Biochemist: What stands out at this site is a lone histidine, the only one among the target residues in reach of the binder, sitting among acids, aromatics and a few small residues. The target is a cyclophilin-like domain-containing protein from an unclassified Selenomonas, and the binder is a 71-residue minibinder.
Target sequence: MKLNISQQEYTAVLEDNPATRQLMAKFPMTLEMEELNGNEKYYQFAEGFPANDEDIGQIHAGDIMLFASHYVVIFYKDFPSQYRYTRLGHIDNPKGLAEALGSGKAVVSFRK
Starting binder sequence: SLEERKKAMRDFISEVMEDVNKSSIAFFSEAEKLVAQSGFKEEGEEIISKIRKEFILLPKALFLFKNLFSQ

This is the structural model for those sequences.
């Protein structure tokens, strides 16, 4: 999978699960993602995705997760988390990711 | 029993989390249209973003409370 953010292209490895298969069926797509906590961008889908939530423990910059079946989340910092997520994938080389995403809303384009 | 009451609370929290999501989707669908039509696009979109934050923070808080009764 490829992401385009602020003229930067990233490669992400997706997990192979029901949620990622449903997500990929929506590609190509462009989302205006919202900011939360200075460490993540999120987007709420009207439909739910088939979740298999797990205790993650440690978030890493570039992690892509599903929260509460409806929120796709891209993390851009490393931190411990007490929340449960379904792992969707991760960005291979998240160098410059925080800067590319910026401090507010971020426009992220997803493609196969 | 205490365990039955804990389970009932966990189930209730799950229902509230789903209701919050459904309400938020319906709310934002109409709110974005009204803001676009009313000439308050910049201010309205900024306020909508603040409201979206509350709608994701509430399920996160509910999850923490639900987790207390899973131990």
How does the binder meet that histidine?

Structural biologist: It is the target's His70, and the binder's Asn21, on helix 1, packs against it while hydrogen-bonding to the target's Gln44. Helix 2 covers the target's Leu36, Tyr42, Phe67, Tyr71 and Tyr83, with the acid Glu34 near one end. The structures and the binding outcomes we discuss all come from models, and none has been measured.

Biochemist: Take helix 2 first, with two edits together: leucine in place of Phe55 and leucine in place of Ile56. What do the old residues do?

Structural biologist: Phe55 makes only slight contact with the target's Tyr71, while Ile56 packs against Leu36, Tyr42 and Tyr71. The pair is predicted to be strongly deleterious, so the starting design remains the baseline. The model finds no settled placement for this variant, leaving no new contacts to read. Isoleucine and leucine are alike in size and greasiness, so the old contacts don't explain the result, and the two edits can't be separated.

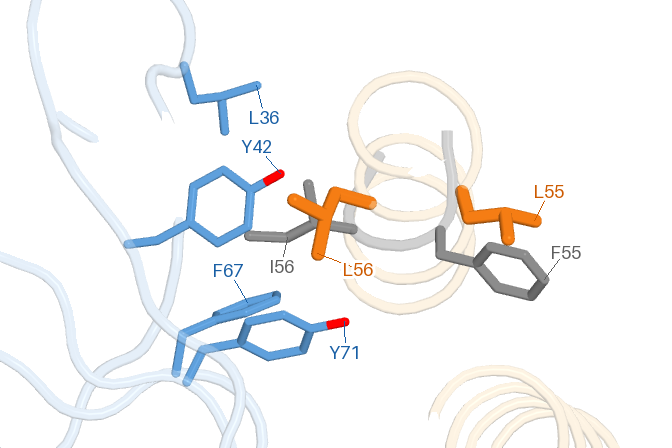
Leucine in place of Ile56 and Phe55, with old side chains gray, new ones orange and the target's Leu36, Tyr42, Phe67 and Tyr71 blue, the variant laid onto the earlier design's pose. Only one of the repeated predictions is pictured each time, with dashes for its possible hydrogen bonds; the description keeps to bonds found in a majority of the models.

Biochemist: Next door is Leu57, which packs on the target's Leu36. What about histidine in place of Leu57?

Structural biologist: This edit is predicted to weaken binding, and the baseline is unchanged. His57 only grazes the target's Leu36, and the binder's Lys53 loses its packing there too. Pro59 gains contact with the target's Tyr71, and Phe63 with Phe67, apparently without making up the loss. A likely reason is that histidine is more polar than leucine and suits a greasy neighbor less well.

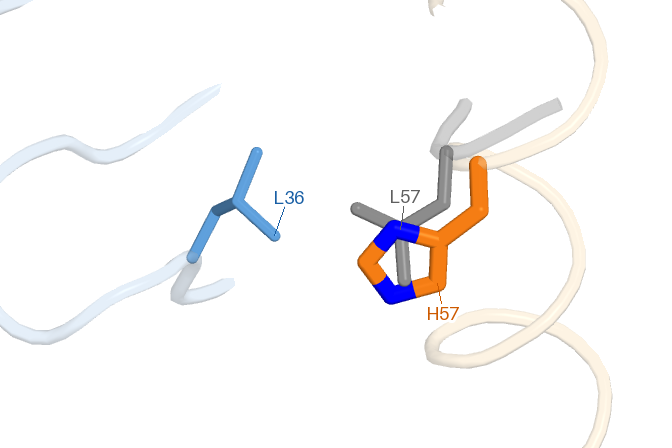
Histidine in place of Leu57, with the target's Leu36.

Biochemist: Back to Ile56, which packs on the target's Leu36, Tyr42 and Tyr71. This step puts tyrosine in place of Ile56.

Structural biologist: That is expected to enhance affinity, and the tyrosine design becomes the new baseline. Tyr56 keeps all three contacts, adds packing on the target's Phe67 and hydrogen-bonds to Glu40. The binder's Pro59 also reaches Phe67. Tyrosine probably helps by pairing a broad aromatic ring with a polar hydroxyl, so it can serve greasy and acidic neighbors at once.

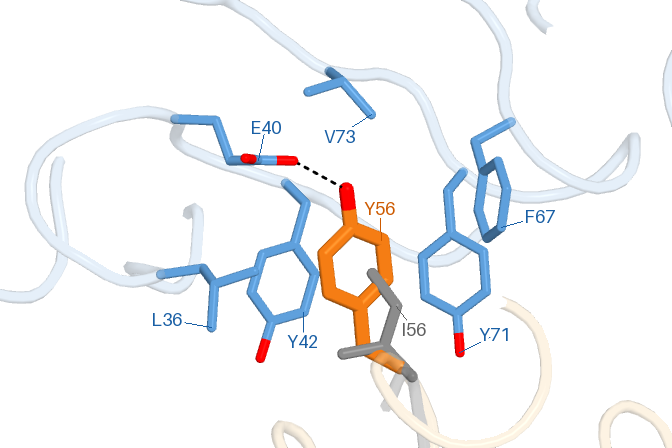
Tyrosine in place of Ile56, with the target's Leu36, Glu40, Tyr42, Phe67, Tyr71 and Val73.

Biochemist: Lys60 lies further along helix 2, packing on the target's Phe67 and Tyr83 and hydrogen-bonding to Tyr85. How does tryptophan in place of Lys60 fare?

Structural biologist: It is computed to be highly unfavorable, so Lys60 stays in the baseline. The model can't place the variant with confidence, so its contacts are unknown. Tryptophan offers aromatic surface but lacks lysine's positive charge, which may matter beside these polar and acidic groups.

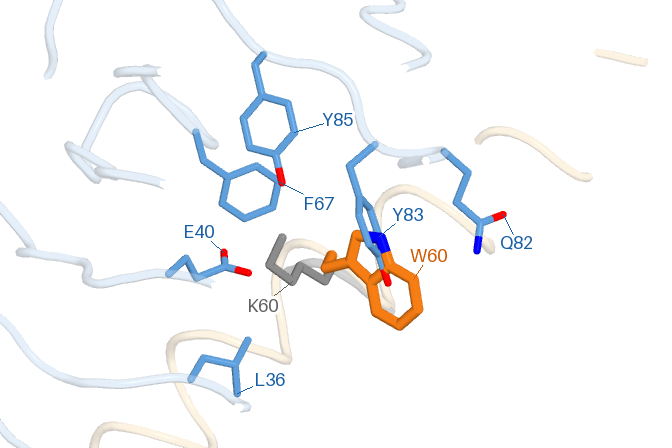
Tryptophan in place of Lys60, with the target's Leu36, Glu40, Phe67, Gln82, Tyr83 and Tyr85, the variant laid onto the earlier design's pose.

Biochemist: Now helix 1, with aspartate in place of Glu18 and glutamine in place of Asn21. Each keeps its chemical group and changes only the length.

Structural biologist: In the baseline, Glu18 has slight contact with the target's His70, while Asn21 packs on His70 and hydrogen-bonds to both His70 and Gln44. Together the edits are predicted to be severely damaging, and neither is kept. No reliable pose emerges. Since charge and polarity are preserved, side-chain length is the natural suspect, though we can't say at which position.

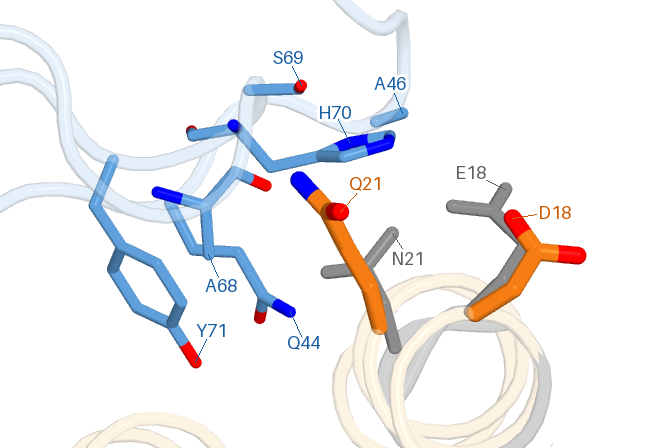
Glutamine in place of Asn21 and aspartate in place of Glu18, with the target's Gln44, Ala46, Ala68, Ser69, His70 and Tyr71, the variant laid onto the earlier design's pose.

Biochemist: Here is a cleaner test: phenylalanine in place of Tyr56. The tyrosine packs on the target's Leu36, Tyr42, Phe67 and Tyr71 and hydrogen-bonds to Glu40.

Structural biologist: Phenylalanine is predicted to weaken binding, so tyrosine stays. All four packing contacts survive, and only the hydrogen bond to the target's Glu40 disappears. That points to the hydroxyl as a real part of tyrosine's value here.

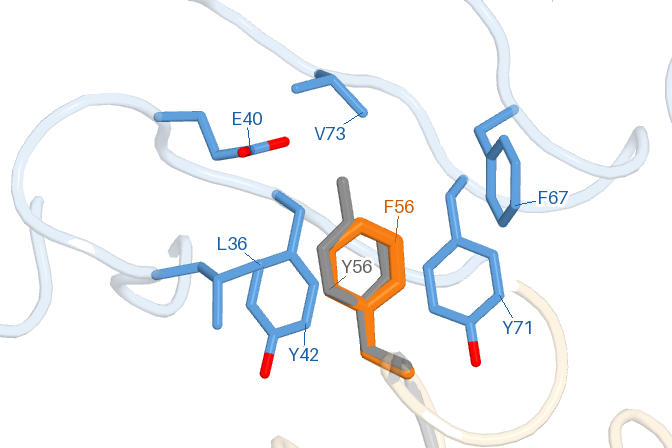
Phenylalanine in place of Tyr56, with the target's Leu36, Glu40, Tyr42, Phe67, Tyr71 and Val73.

Biochemist: And a smaller aromatic at the lysine position, phenylalanine in place of Lys60? The lysine still touches the target's Phe67, Tyr83 and Tyr85.

Structural biologist: The edit is predicted to be strongly deleterious, and the baseline keeps its lysine. Again no dependable pose comes out. Like tryptophan, phenylalanine can pack but carries no charge, so greasy surface alone seems a poor substitute.

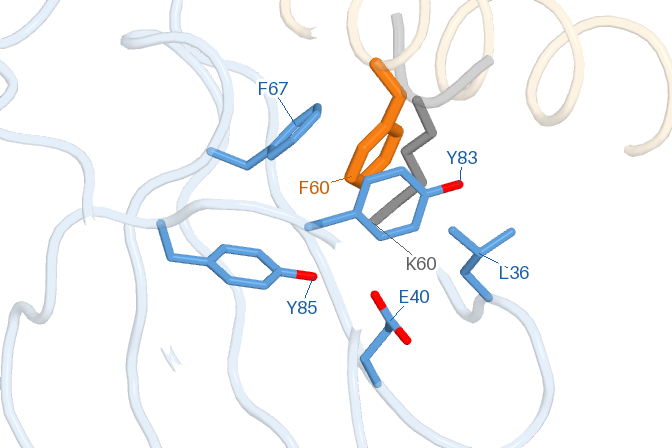
Phenylalanine in place of Lys60, with the target's Leu36, Glu40, Phe67, Tyr83 and Tyr85.

Biochemist: This step touches both helices: tyrosine in place of Asn21 and leucine in place of Phe63.

Structural biologist: Asn21 serves the target's Gln44 and His70, and Phe63 packs on Tyr83 and Arg84. The double edit is expected to reduce affinity greatly, and it is dropped. The model settles on no pose. Tyrosine is much bulkier than asparagine, and leucine gives up an aromatic ring; either could be at fault.

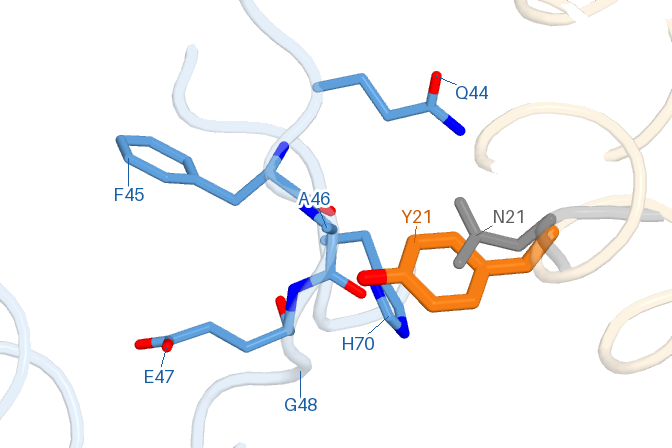
Tyrosine in place of Asn21, with the target's Gln44, Phe45, Ala46, Glu47, Gly48 and His70, the variant laid onto the earlier design's pose.

Biochemist: Lys66, late in helix 2, has no steady contact with the target. What does tryptophan in place of Lys66 do?

Structural biologist: It is predicted to be beneficial, and it joins the baseline. Trp66 itself makes no steady contact with the target either. Elsewhere, the binder's Glu18 now packs on and hydrogen-bonds to the target's His70, and Tyr56 reaches Val73. Those gains fit the improvement, but the contacts don't show how a tryptophan at 66 brings them about.

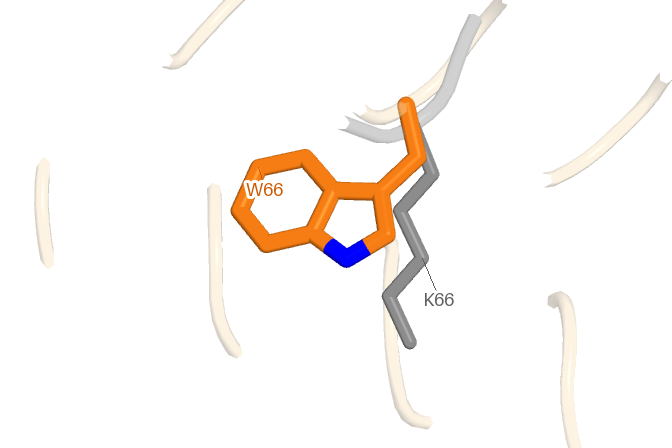
Tryptophan in place of Lys66, with no target residue close enough to be drawn.

Biochemist: So Glu18 now holds the target's His70 by packing and a hydrogen bond. Try arginine in place of Glu18.

Structural biologist: Arginine is predicted to be damaging, and Glu18 is retained. Arg18 finds no steady contact with the target, so both interactions with His70 are gone. Swapping an acid for a longer, positively charged side chain probably removes a suitable partner for the histidine.

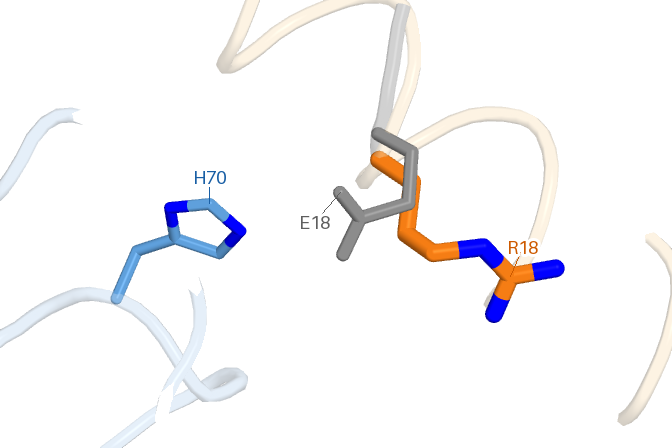
Arginine in place of Glu18, with the target's His70.

Biochemist: Ile25 packs on the target's Gln44 and Ala46. What about a slightly smaller residue, valine in place of Ile25?

Structural biologist: The model calls it neutral, and the baseline keeps isoleucine. Val25 still packs on the target's Ala46 but gives up Gln44. Both side chains are greasy and branched, which may be why the difference hardly registers.

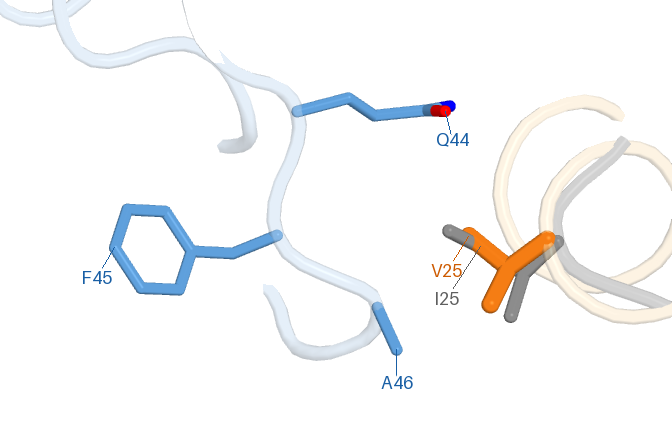
Valine in place of Ile25, with the target's Gln44, Phe45 and Ala46.

Biochemist: Two residues at the margins come next: asparagine in place of Phe28, which lightly touches the target's Gln44, and tryptophan in place of Glu45, which lightly touches Lys105.

Structural biologist: The pair is computed to be unfavorable, and the baseline stands. Both new residues keep the same faint contacts. The losses lie elsewhere: Glu18 lets go of the target's His70, Pro59 leaves Ala68, and the binder's Arg52 ends up near Lys105, like charge facing like. Removing the acid at 45 may expose that clash, but the asparagine could be contributing too.

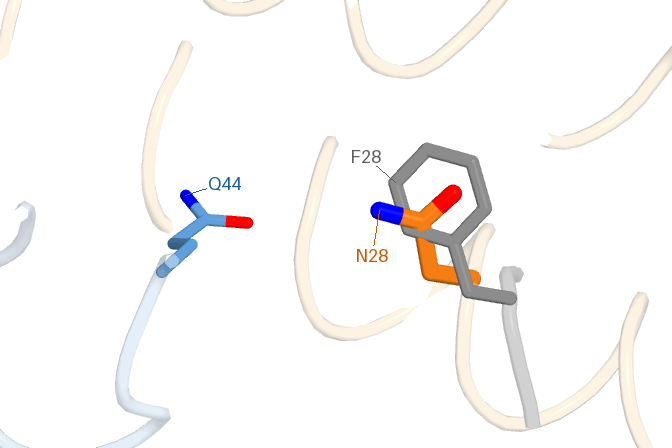
Asparagine in place of Phe28, with the target's Gln44.

Biochemist: Tyr56 now packs on the target's Leu36, Tyr42, Phe67, Tyr71 and Val73, and bonds to Glu40. Could another polar aromatic serve, with histidine in place of Tyr56?

Structural biologist: Histidine is predicted to weaken binding severely, so Tyr56 stays put. The variant gets no trustworthy pose. Histidine's ring is smaller and more polar than tyrosine's, and probably suits this largely greasy surface less well.

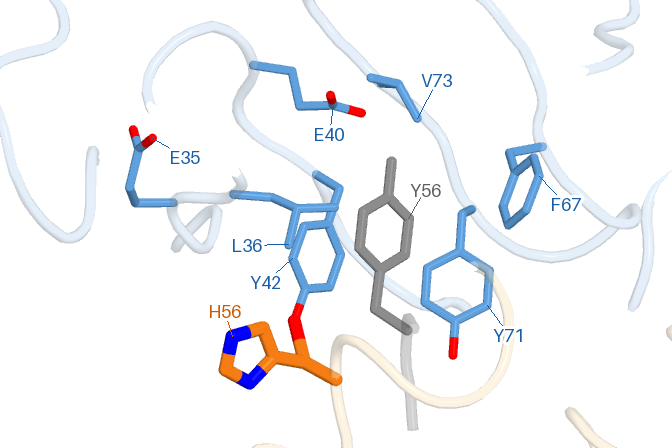
Histidine in place of Tyr56, with the target's Glu35, Leu36, Glu40, Tyr42, Phe67, Tyr71 and Val73.

Biochemist: Then a double edit at the same spot: glutamine in place of Tyr56 and alanine in place of Leu57, the leucine that packs on the target's Leu36.

Structural biologist: Together they are predicted to be highly damaging, and the baseline is untouched. No firm pose is found. Glutamine has no aromatic ring and alanine has little greasy surface, so packing probably suffers at both positions, in shares we can't assign.

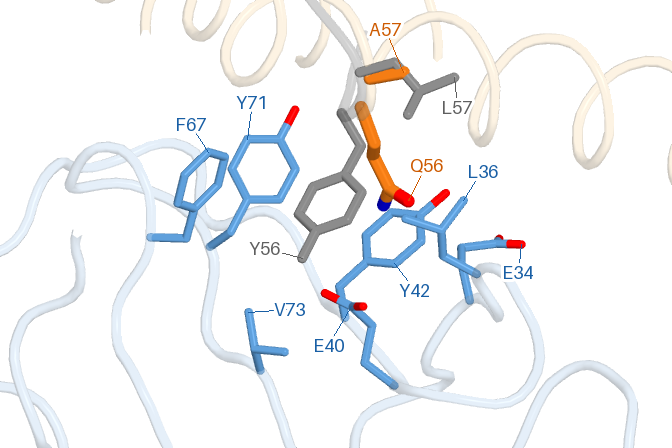
Glutamine in place of Tyr56 and alanine in place of Leu57, with the target's Glu34, Leu36, Glu40, Tyr42, Phe67, Tyr71 and Val73, the variant laid onto the earlier design's pose.

Biochemist: Ser24 hydrogen-bonds to the target's Gln44. This step has alanine in place of Ser24, along with phenylalanine in place of Lys60.

Structural biologist: Lys60 now also forms a salt bridge with the target's Glu40, besides its contacts with Phe67, Tyr83 and Tyr85. The combination is expected to reduce affinity sharply, and it isn't adopted. The pose is unresolved. The same phenylalanine edit is strongly unfavorable on its own, so this result says little about the alanine.

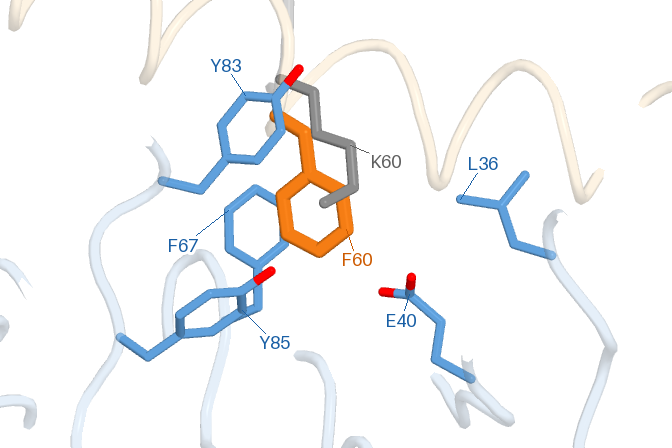
Phenylalanine in place of Lys60, with the target's Leu36, Glu40, Phe67, Tyr83 and Tyr85, the variant laid onto the earlier design's pose.

Biochemist: Let's look at Ser24 by itself, then, with proline in place of Ser24.

Structural biologist: Proline is predicted to be severely deleterious, and serine remains. The model offers no confident placement. Proline lacks the hydroxyl that could bond to the target's Gln44, and it tends to disrupt a helix, so either effect may be responsible.

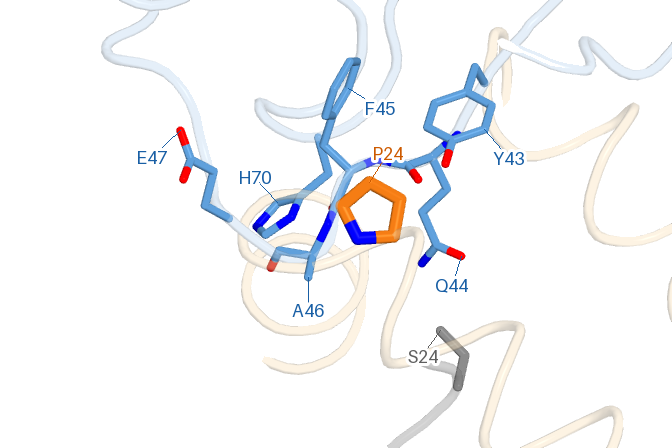
Proline in place of Ser24, with the target's Tyr43, Gln44, Phe45, Ala46, Glu47 and His70, the variant laid onto the earlier design's pose.

Biochemist: Ile25 again, packing on the target's Gln44 and Ala46, but with a charge this time: lysine in place of Ile25.

Structural biologist: Lysine is predicted to weaken binding, so isoleucine holds its place. Lys25 keeps the target's Ala46 and loses Gln44. Valine loses that same contact at no clear cost, so the likelier problem is a charge where a greasy side chain fits.

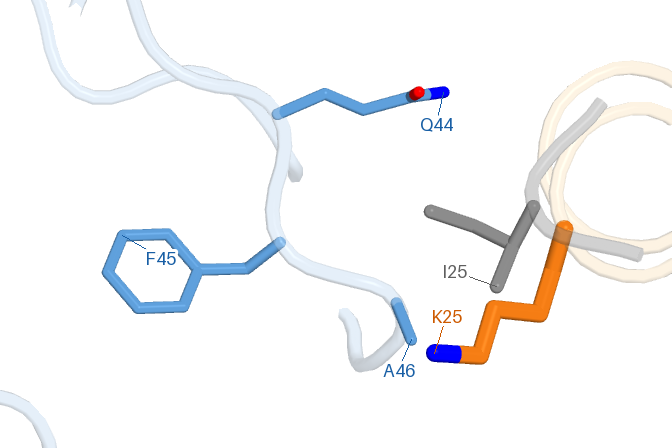
Lysine in place of Ile25, with the target's Gln44, Phe45 and Ala46.

Biochemist: If charge matters at 60, arginine in place of Lys60 preserves it. The lysine has its salt bridge to the target's Glu40, its bond to Tyr85 and its packing on Phe67 and Tyr83.

Structural biologist: Even so, arginine is computed to be strongly unfavorable, and the baseline keeps lysine. The variant has no clear pose. Positive charge is evidently not enough in the model; arginine's bulkier head group may not fit where lysine's does.

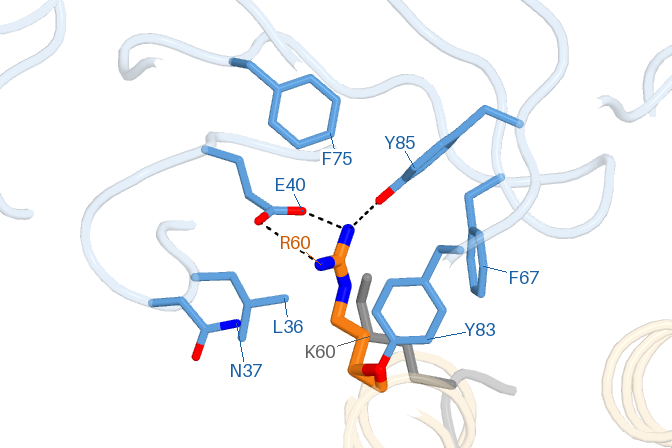
Arginine in place of Lys60, with the target's Leu36, Asn37, Glu40, Phe67, Phe75, Tyr83 and Tyr85.

Biochemist: Now a pair: aspartate in place of Ser14, which has no steady contact with the target, and leucine in place of Pro59, which packs on the target's Phe67 and Ala68.

Structural biologist: The pair is predicted to strengthen binding, and both edits enter the baseline. Asp14 still makes no steady contact, while Leu59 packs on the target's Tyr71 instead. The binder's Asn21 gains a hydrogen bond to the backbone of Ala68, and Trp66 now packs on Arg84. In exchange, Glu18 loses its packing on His70 and Tyr56 its contact with Val73. Leucine's flexible, greasy side chain may suit Tyr71, but the credit can't be divided between the two edits.

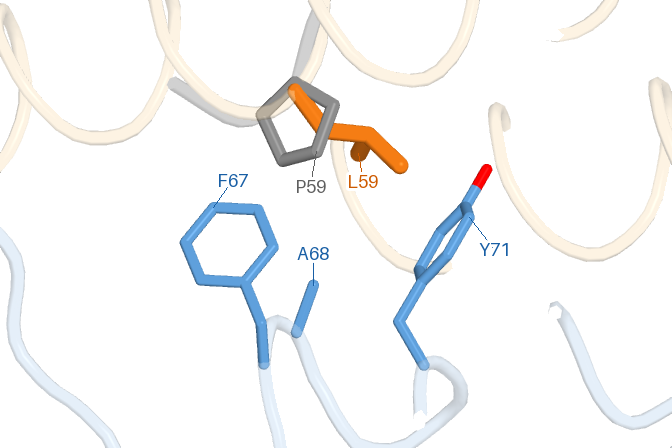
Leucine in place of Pro59, with the target's Phe67, Ala68 and Tyr71.

Biochemist: Which design is the best overall, and how does it differ from the start?

Structural biologist: It is this latest baseline, carrying Asp14, Tyr56, Leu59 and Trp66. It is predicted to bind far more strongly than the starting design, with a confident modelled interface.
Final binder sequence: SLEERKKAMRDFIDEVMEDVNKSSIAFFSEAEKLVAQSGFKEEGEEIISKIRKEFYLLLKALFLFWNLFSQ

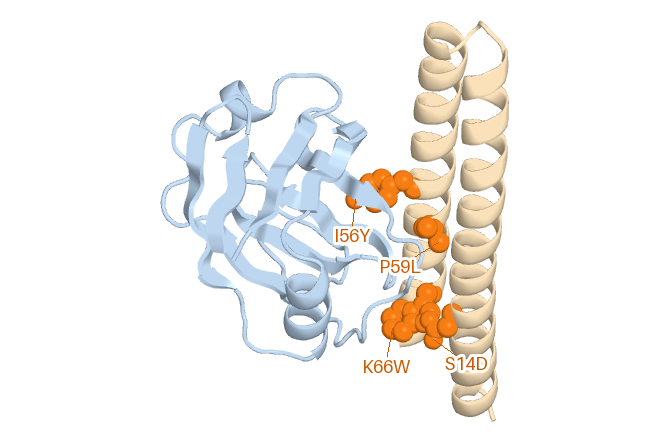
The whole final complex, with the target pale blue, the binder pale orange and the side chains that differ from the start as orange spheres.

Biochemist: What, then, does this target want from a binder?

Structural biologist: The predictions favor a tyrosine at 56 above all, with a ring for the target's Leu36, Tyr42, Phe67 and Tyr71 and a hydroxyl for Glu40. Phenylalanine, histidine and the original isoleucine all do less well. Position 60 favors lysine specifically, since tryptophan, phenylalanine and arginine each fail badly in the model.

Biochemist: And the greasy and polar positions around them?

Structural biologist: Position 57 favors leucine against the target's Leu36, and histidine there is unfavorable. Position 25 accepts isoleucine or valine but not a charged lysine. On helix 1, an acid at 18 suits the target's His70 better than arginine does. Keep Asn21 and Ser24 for Gln44 and avoid proline at 24, though the evidence on Asn21 comes only from paired edits. Tryptophan at 66 is favored for reasons the contacts only partly show, and leucine at 59 is promising, but it is tested only alongside Asp14.